The chemical problem at this site is to cover a broad, mostly hydrophobic surface while accommodating the charged side chains and backbone groups scattered around it. The target is V-type ATP synthase subunit F from the Parcubacteria group, and the binder is a 94-residue minibinder that meets it with two helices.

Target sequence: MKAAIIGEKNMVLAFNDLGMDVFAVDNYDDFEKAKQKISKDFAVVFITETIANKYNLDDLYDKALPAVLIIPGVKSELAEGSASLKKIIERALGSELNI

Starting binder: SEELEEEIEEIKEEMEENLEQMVKLVQFIYKKIRRINKKAAENDDDDDDDDDDDELKRFKKELKGAVKEFIELVTEYRYLKAGVKKIKKKLKSQ

The two are predicted to dock like this:
């Protein structure tokens, strides 16, 4: 299985040589194309907070894979701590196998 | 049966331990993403120092390893969860 990162171009260019699939998003069409490339082959997709706030993520959350994790802005990390992150990860993995 | 219920609780304990490991690893991943982006912004300003490049390479290598480990933890968590669901079906059929 593999990982992906989706975000604005200036935030994701540094990650091209890390073995992650990188999806730079400038507009809605870029985001839709990125979503279409996200498959069950992915264990996790990281989405920048900026992109997550601009576009609807429901299609990504409806599937058992990948786990969808939002990369927080600077202040969001300070507020959440381990307990809040635990709930976020559990929810990301809990949408699978509802059948 | 009581034996199947005990098995479920044991697996749930393993899932909880796995989840705690995932939390720590995601916190590490977020810190590395932040440090990489901070270094990239500094290099745009005025500097292409060899020390900065080595540190950026280290952060990227650590991030790559952490992401790989996180994928392994996700795989294990899903295996354990499927095991719990299977046992719950046995309980309802009895």

Every structure here is modelled, and every gain, loss or tie is a computed estimate, not a measurement. Each candidate makes substitutions in the working design, the best binder so far, and is compared with it.

## Candidate 1: M22L and V23K

With M22L and V23K, computed binding goes down sharply. In the working design, binder M22 lies against target I89 and L93, and binder V23 against target S82, L85 and K86. The candidate has no reliable pose. A lysine beside target K86 may be repelled, though the shorter, branched leucine could also fit poorly.

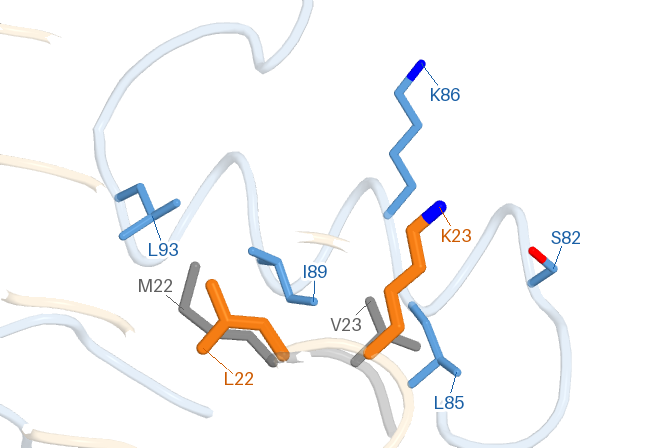
V23K and M22L near target S82, L85, K86, I89 and L93, with old side chains gray, new ones orange and target residues blue. Dashes in these pictures mark polar contacts in a single prediction; the text counts only contacts that most of the models share.

## Candidate 2: R34E and R78A

R34E with R78A is far inferior by the score. Binder R34 starts in a salt bridge with target E77, and binder R78 rests on target L65. No dependable complex emerges, plausibly because glutamate turns attraction into repulsion while alanine removes packing surface.

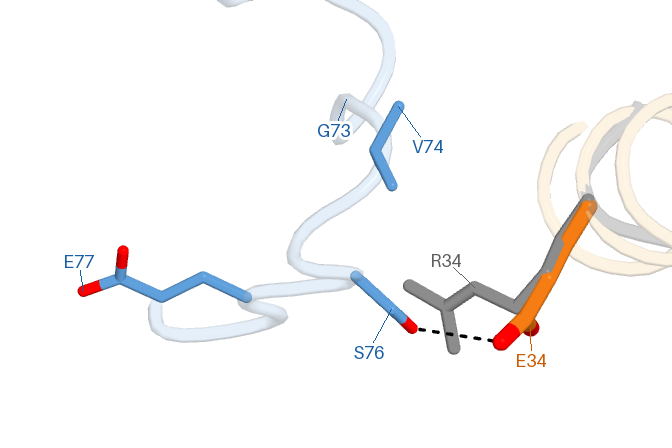
R34E beside target G73, V74, S76 and E77.

## Candidate 3: L19N and I71N

L19N and I71N bring a large drop in computed binding. Binder L19 contacts target K86, I89 and E90, while binder I71 covers target M1, K2, A3 and A43. The new pose is uncertain. Burying asparagine without hydrogen-bond partners is costly, which may matter at either position.

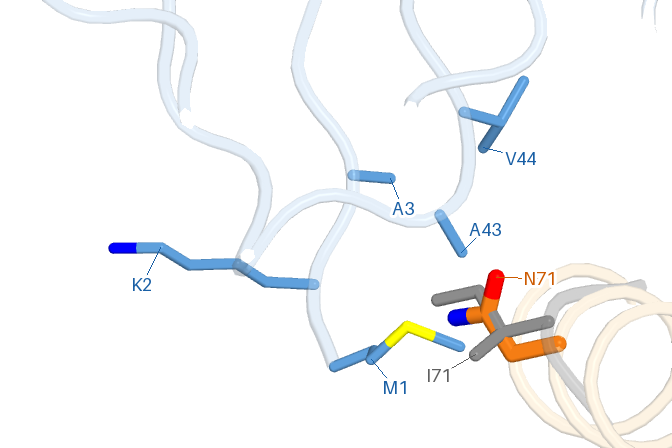
I71N, overlaid on the earlier pose, with target M1, K2, A3, A43 and V44.

## Candidate 4: I71V and K81H

I71V with K81H is superior by the score and becomes the working design. The smaller, still nonpolar valine keeps target M1 and A43. Histidine trades lysine's hydrogen bonds to the backbone of target L93 and G94 for contact with target S95. Binder K12 and V84 also reach target I99, so the gain may come from engaging the target's tail.

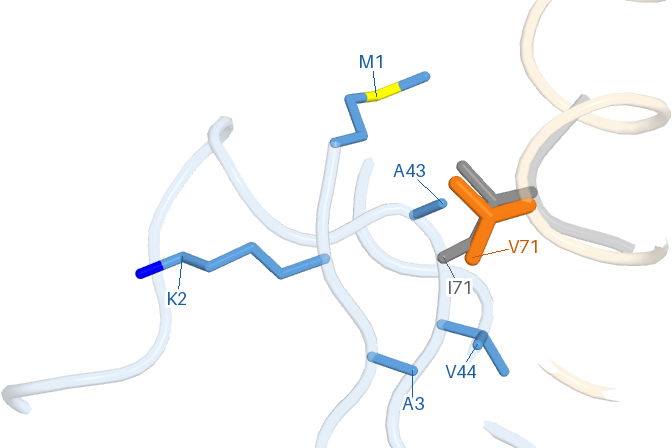
I71V among target M1, K2, A3, A43 and V44.

## Candidate 5: Q27H and I29L

Computed binding falls steeply with Q27H and I29L. Histidine keeps target L85 but loses glutamine's hydrogen bond to the backbone of target E80. Leucine, like isoleucine, touches target F46. Elsewhere, binder K12 and K60 lose hydrogen bonds to the target backbone while other contacts form. These exchanges do not clearly explain so large a fall.

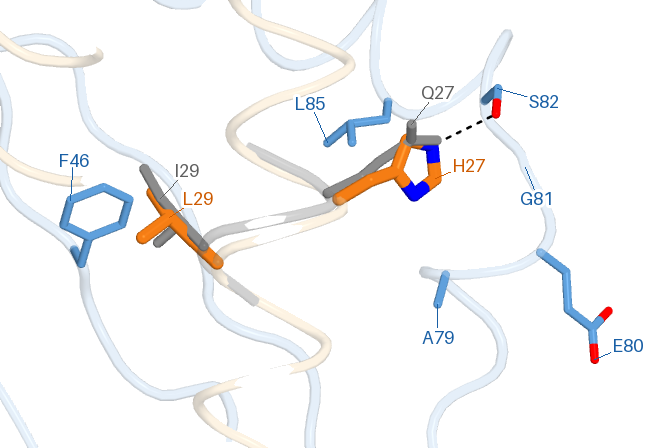
Q27H and I29L with target F46, A79, E80, G81, S82 and L85.

## Candidate 6: M22I, I29M and K60H

The combination of M22I, I29M and K60H is much inferior by the score. It alters the side chains that meet target I89, L93 and F46, and replaces a lysine that touches target L18 and hydrogen-bonds to the backbone of target A14. With no trustworthy pose, altered nonpolar shapes and histidine's shorter reach both remain possible causes.

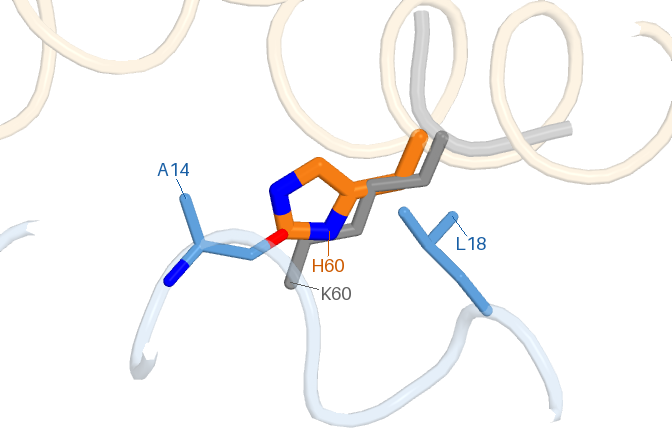
K60H near target A14 and L18.

## Candidate 7: R34E and N37I

Under R34E and N37I, computed binding goes down. Binder R34 pairs with target E80 in this working design, whereas glutamate finds no steady partner. Isoleucine keeps asparagine's contacts with target M11 and F15. The lost salt bridge is the likelier cause.

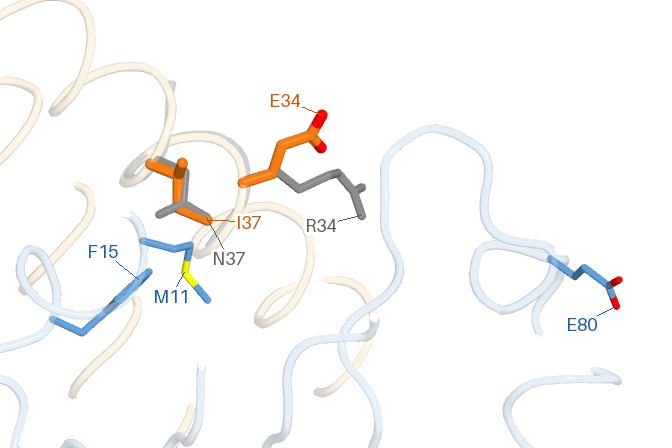
N37I and R34E with target M11, F15 and E80.

## Candidate 8: I29L, K60A and F70Y

I29L, K60A and F70Y together are far inferior by the score, and the complex cannot be placed reliably. Alanine cannot make lysine's hydrogen bond to target A14. Tyrosine adds a hydroxyl where binder F70 meets the nonpolar target V44 and L69. Either could hurt, as could reshaping the contact between binder position 29 and target F46.

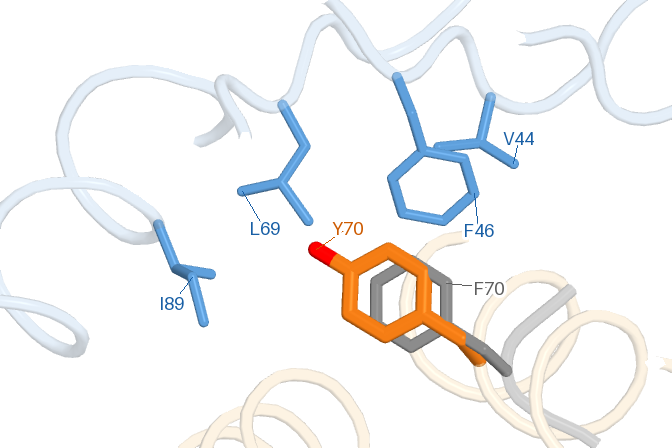
F70Y among target V44, F46, L69 and I89.

## Candidate 9: Q27R and I33F

Q27R and I33F raise computed binding, and both are carried forward. Arginine preserves the contact with target L85 and the hydrogen bond to the backbone of target E80. Phenylalanine keeps target F15 and I71 and adds target I5, M20 and F46. The ring seems to fill hydrophobic space beyond isoleucine's reach, although its effect is not isolated.

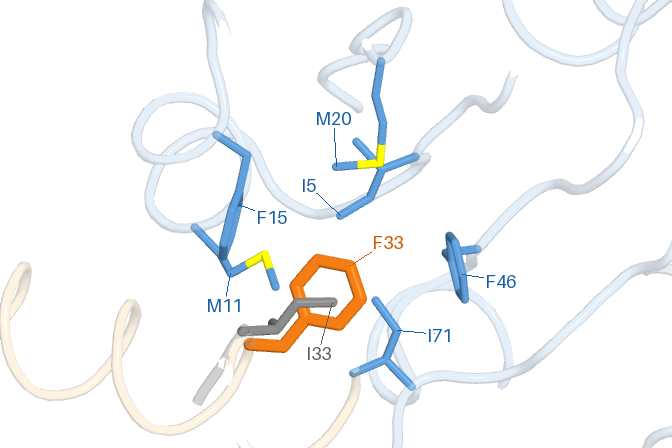
I33F among target I5, M11, F15, M20, F46 and I71.

## Candidate 10: Y30W, R34Y and N37F

With Y30W, R34Y and N37F, computed binding drops a long way. Binder Y30 touches target F46, I70, I71 and P72 and hydrogen-bonds to the I70 backbone; tryptophan meets only target P72 and L85. Binder Y34 touches target V74 without arginine's backbone hydrogen bond, while binder F37 adds target F15 and I71. Tryptophan may be too bulky for tyrosine's place.

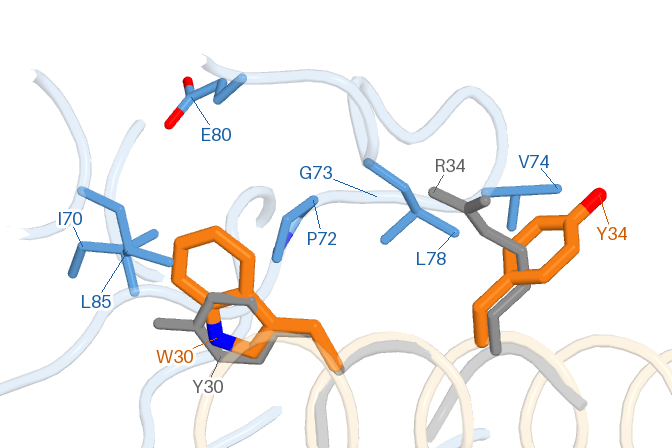
Y30W and R34Y with target I70, P72, G73, V74, L78, E80 and L85.

## Candidate 11: L19Y, Y30F and R78D

L19Y, Y30F and R78D prove superior by the score, and all enter the working design. Binder Y19 keeps leucine's contacts and adds a hydrogen bond to the backbone of target K86. Binder F30 gives up tyrosine's hydrogen bond and sits among target L69, I71, P72 and I88, a nonpolar setting that suits a plain ring. Binder D78 keeps target L65 but loses the bond to the backbone of target A64. Binder E16 loses both a salt bridge to target K86 and an unfavorable approach to target E90. No single substitution can be credited.

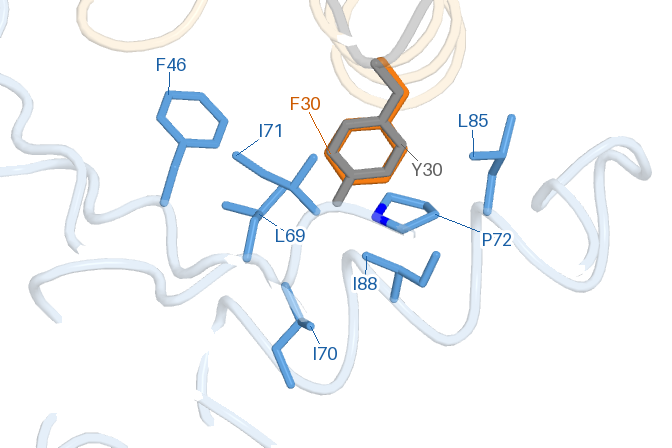
Y30F among target F46, L69, I70, I71, P72, L85 and I88.

## Candidate 12: K12L and M22W

K12L with M22W is inferior by the score. Leucine still touches target I99 but cannot hydrogen-bond to its backbone as lysine does. Tryptophan adds target A67 to methionine's partners, I89 and L93, yet neighboring binder Y19 loses its hold on target K86. The large ring may gain its contact at a neighbor's expense.

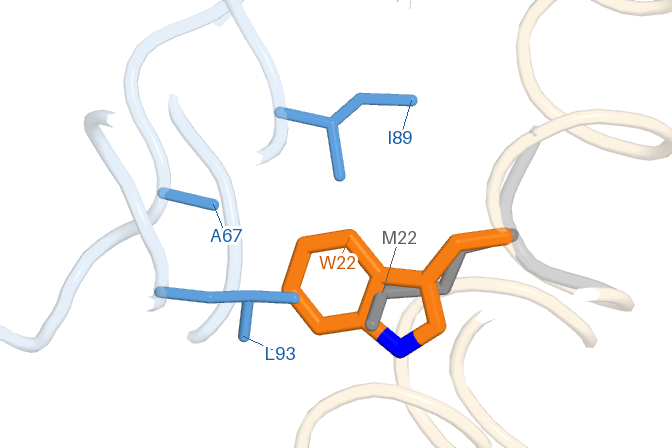
M22W beside target A67, I89 and L93.

## Candidate 13: I29R and V67I

I29R and V67I lower computed binding greatly, leaving no credible pose. Binder I29 lies on target F46, and binder V67 on target M20 and F46. Isoleucine adds just one carbon at position 67, so burying arginine's charge is the more likely problem.

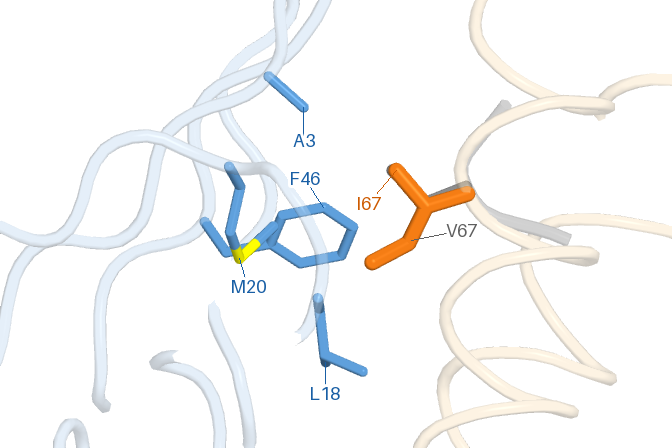
V67I near target A3, L18, M20 and F46.

## Candidate 14: V26Y, F30V and R34W

V26Y, F30V and R34W leave computed binding about level, and none is kept. Binder Y26 extends valine's contacts to target F46, L85 and I88 and hydrogen-bonds to the backbone of target I70, while binder V30 retains only target P72. Binder W34 trades target L78 for P72, G73 and V74. A ring at position 26 apparently can take over space vacated one helical turn away.

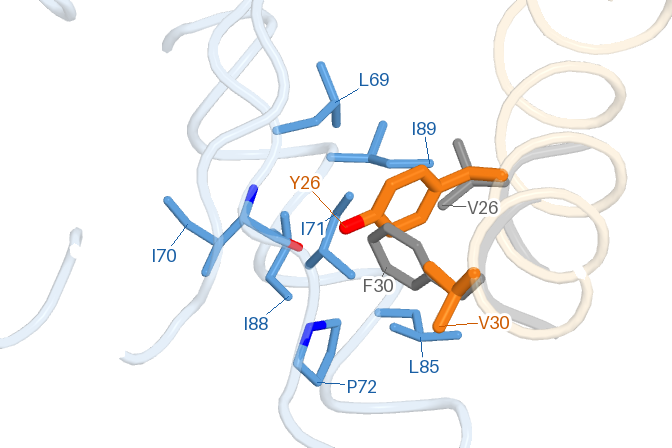
V26Y and F30V with target L69, I70, I71, P72, L85, I88 and I89.

## Candidate 15: V26P and L63K

By the score, V26P with L63K is far inferior. Binder V26 meets target L69 and I89, and binder L63 meets target F15 and L18. The candidate has no dependable pose. Proline disrupts helical hydrogen bonding and lysine brings charge to a nonpolar patch, so either may be responsible.

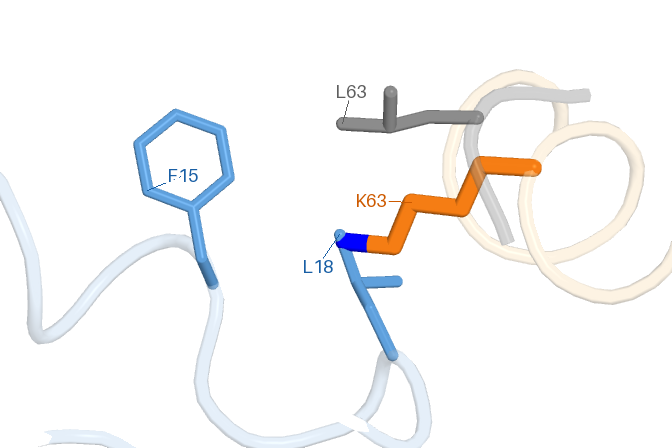
L63K, overlaid on the earlier pose, with target F15 and L18.

## Candidate 16: F70M and K88E

Computed binding is essentially unchanged by F70M and K88E, so the working design stays. Methionine only grazes target V44 and L69, which phenylalanine packs against. Glutamate loses lysine's marginal contact with target I99. Binder position 70 seems to tolerate a slimmer nonpolar side chain.

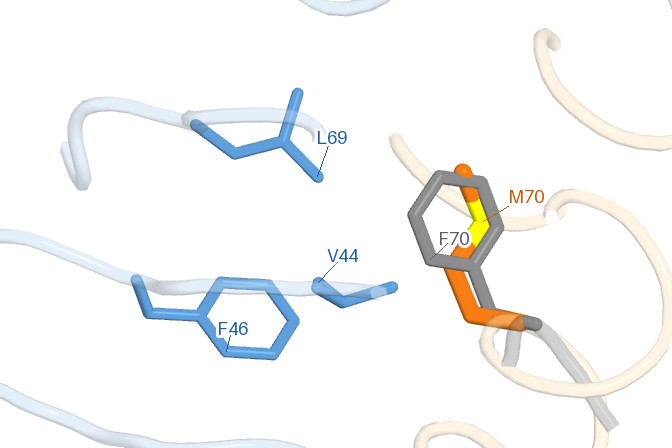
F70M beside target V44, F46 and L69.

## Candidate 17: I29R and V74K

I29R and V74K send computed binding far down, with no reliable complex to inspect. Binder I29 rests on target F46, and binder V74 sits among target A43, V44 and A67. Both substitutions put a long, charged side chain where little can probably compensate for its loss of water.

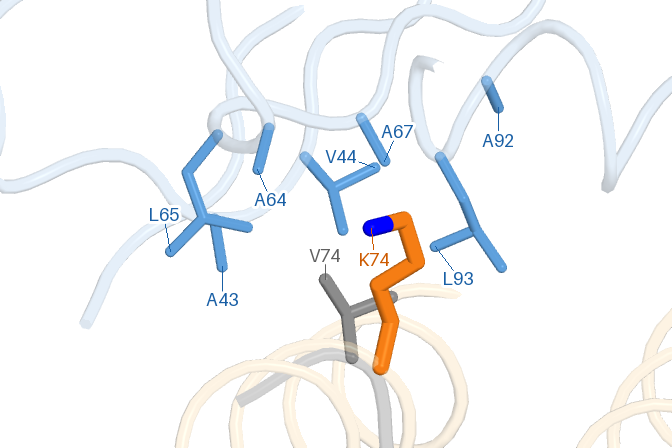
V74K, overlaid on the earlier pose, with target A43, V44, A64, L65, A67, A92 and L93.

## Candidate 18: N37I and V67I

The pairing of N37I and V67I is superior by the score, and both are retained. Binder I37 presents a nonpolar surface to target M11 and F15, which asparagine also touches. Binder I67 keeps target M20 but leaves F46, which binder F30 and F70 now contact. Both substitutions appear in earlier, inferior candidates, suggesting that their partners there, R34E and I29R, cause those losses.

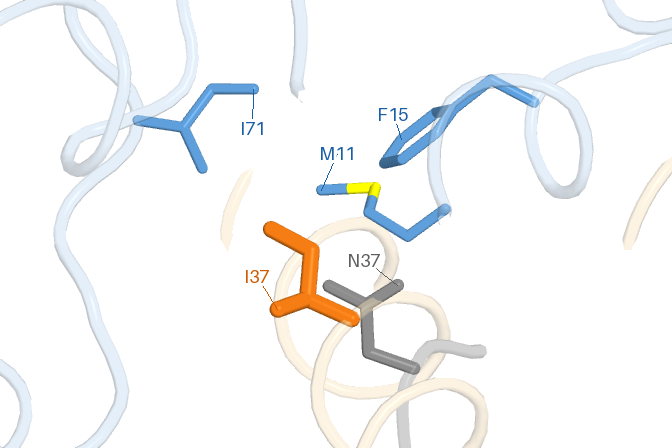
N37I beside target M11, F15 and I71.

## Candidate 19: F33R and R34L

F33R with R34L produces a large fall in computed binding. Binder R33 keeps target F15 and I71 and hydrogen-bonds to the backbone of target P72, but loses the ring's contacts with target M20 and F46. Leucine gives up the salt bridge to target E80. The pose shifts, and binder M22, V26 and F30 lose contacts, plausibly because both local packing and charge pairing are disturbed.

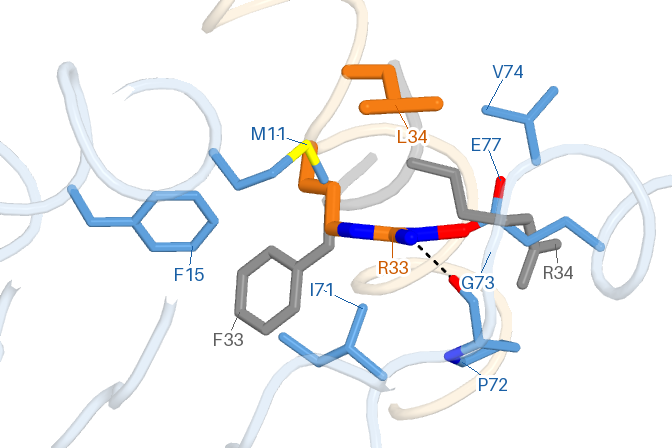
F33R and R34L with target M11, F15, I71, P72, G73, V74 and E77.

## What the target asks of a binder

The best design overall is candidate 18, which carries L19Y, Q27R, Y30F, I33F, N37I, V67I, I71V, R78D and K81H. It is far superior to the start by the score, and its interface is modelled with confidence.

Final binder: SEELEEEIEEIKEEMEENYEQMVKLVRFIFKKFRRIIKKAAENDDDDDDDDDDDELKRFKKELKGAIKEFVELVTEYDYLHAGVKKIKKKLKSQ

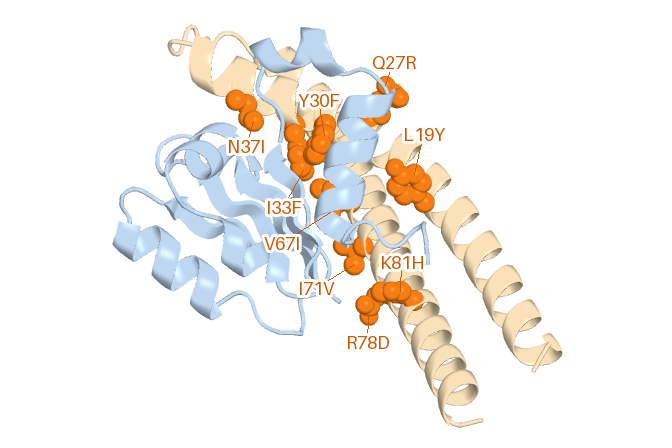
The final complex, with the target pale blue, the binder pale orange and side chains that differ from the start shown as orange spheres.

The predictions favor a continuous nonpolar face. On the binder's first helix, F30 and F33 cover target F46 and I71, with I29 alongside and I37 against target M11 and F15. Binder M22, V23 and V26 gather on target I89. On the second helix, binder L63 and I67 meet target L18 and M20, while binder F70, V71 and V74 surround target V44. Shape appears to matter too: every candidate that replaces binder M22 or I29 is inferior, although none changes either alone.

At the rim, the predictions favor side chains that combine packing with polar bonding. Binder Y19 hydrogen-bonds to target E90, binder K60 reaches the target backbone, and binder R34 pairs with target E80. Since substitutions come in groups, the warnings are inferences: avoid charge at binder positions 23, 29, 33, 63 and 74, glutamate at 34, asparagine at 19 or 71, proline within the helix, and bulk that displaces neighboring contacts.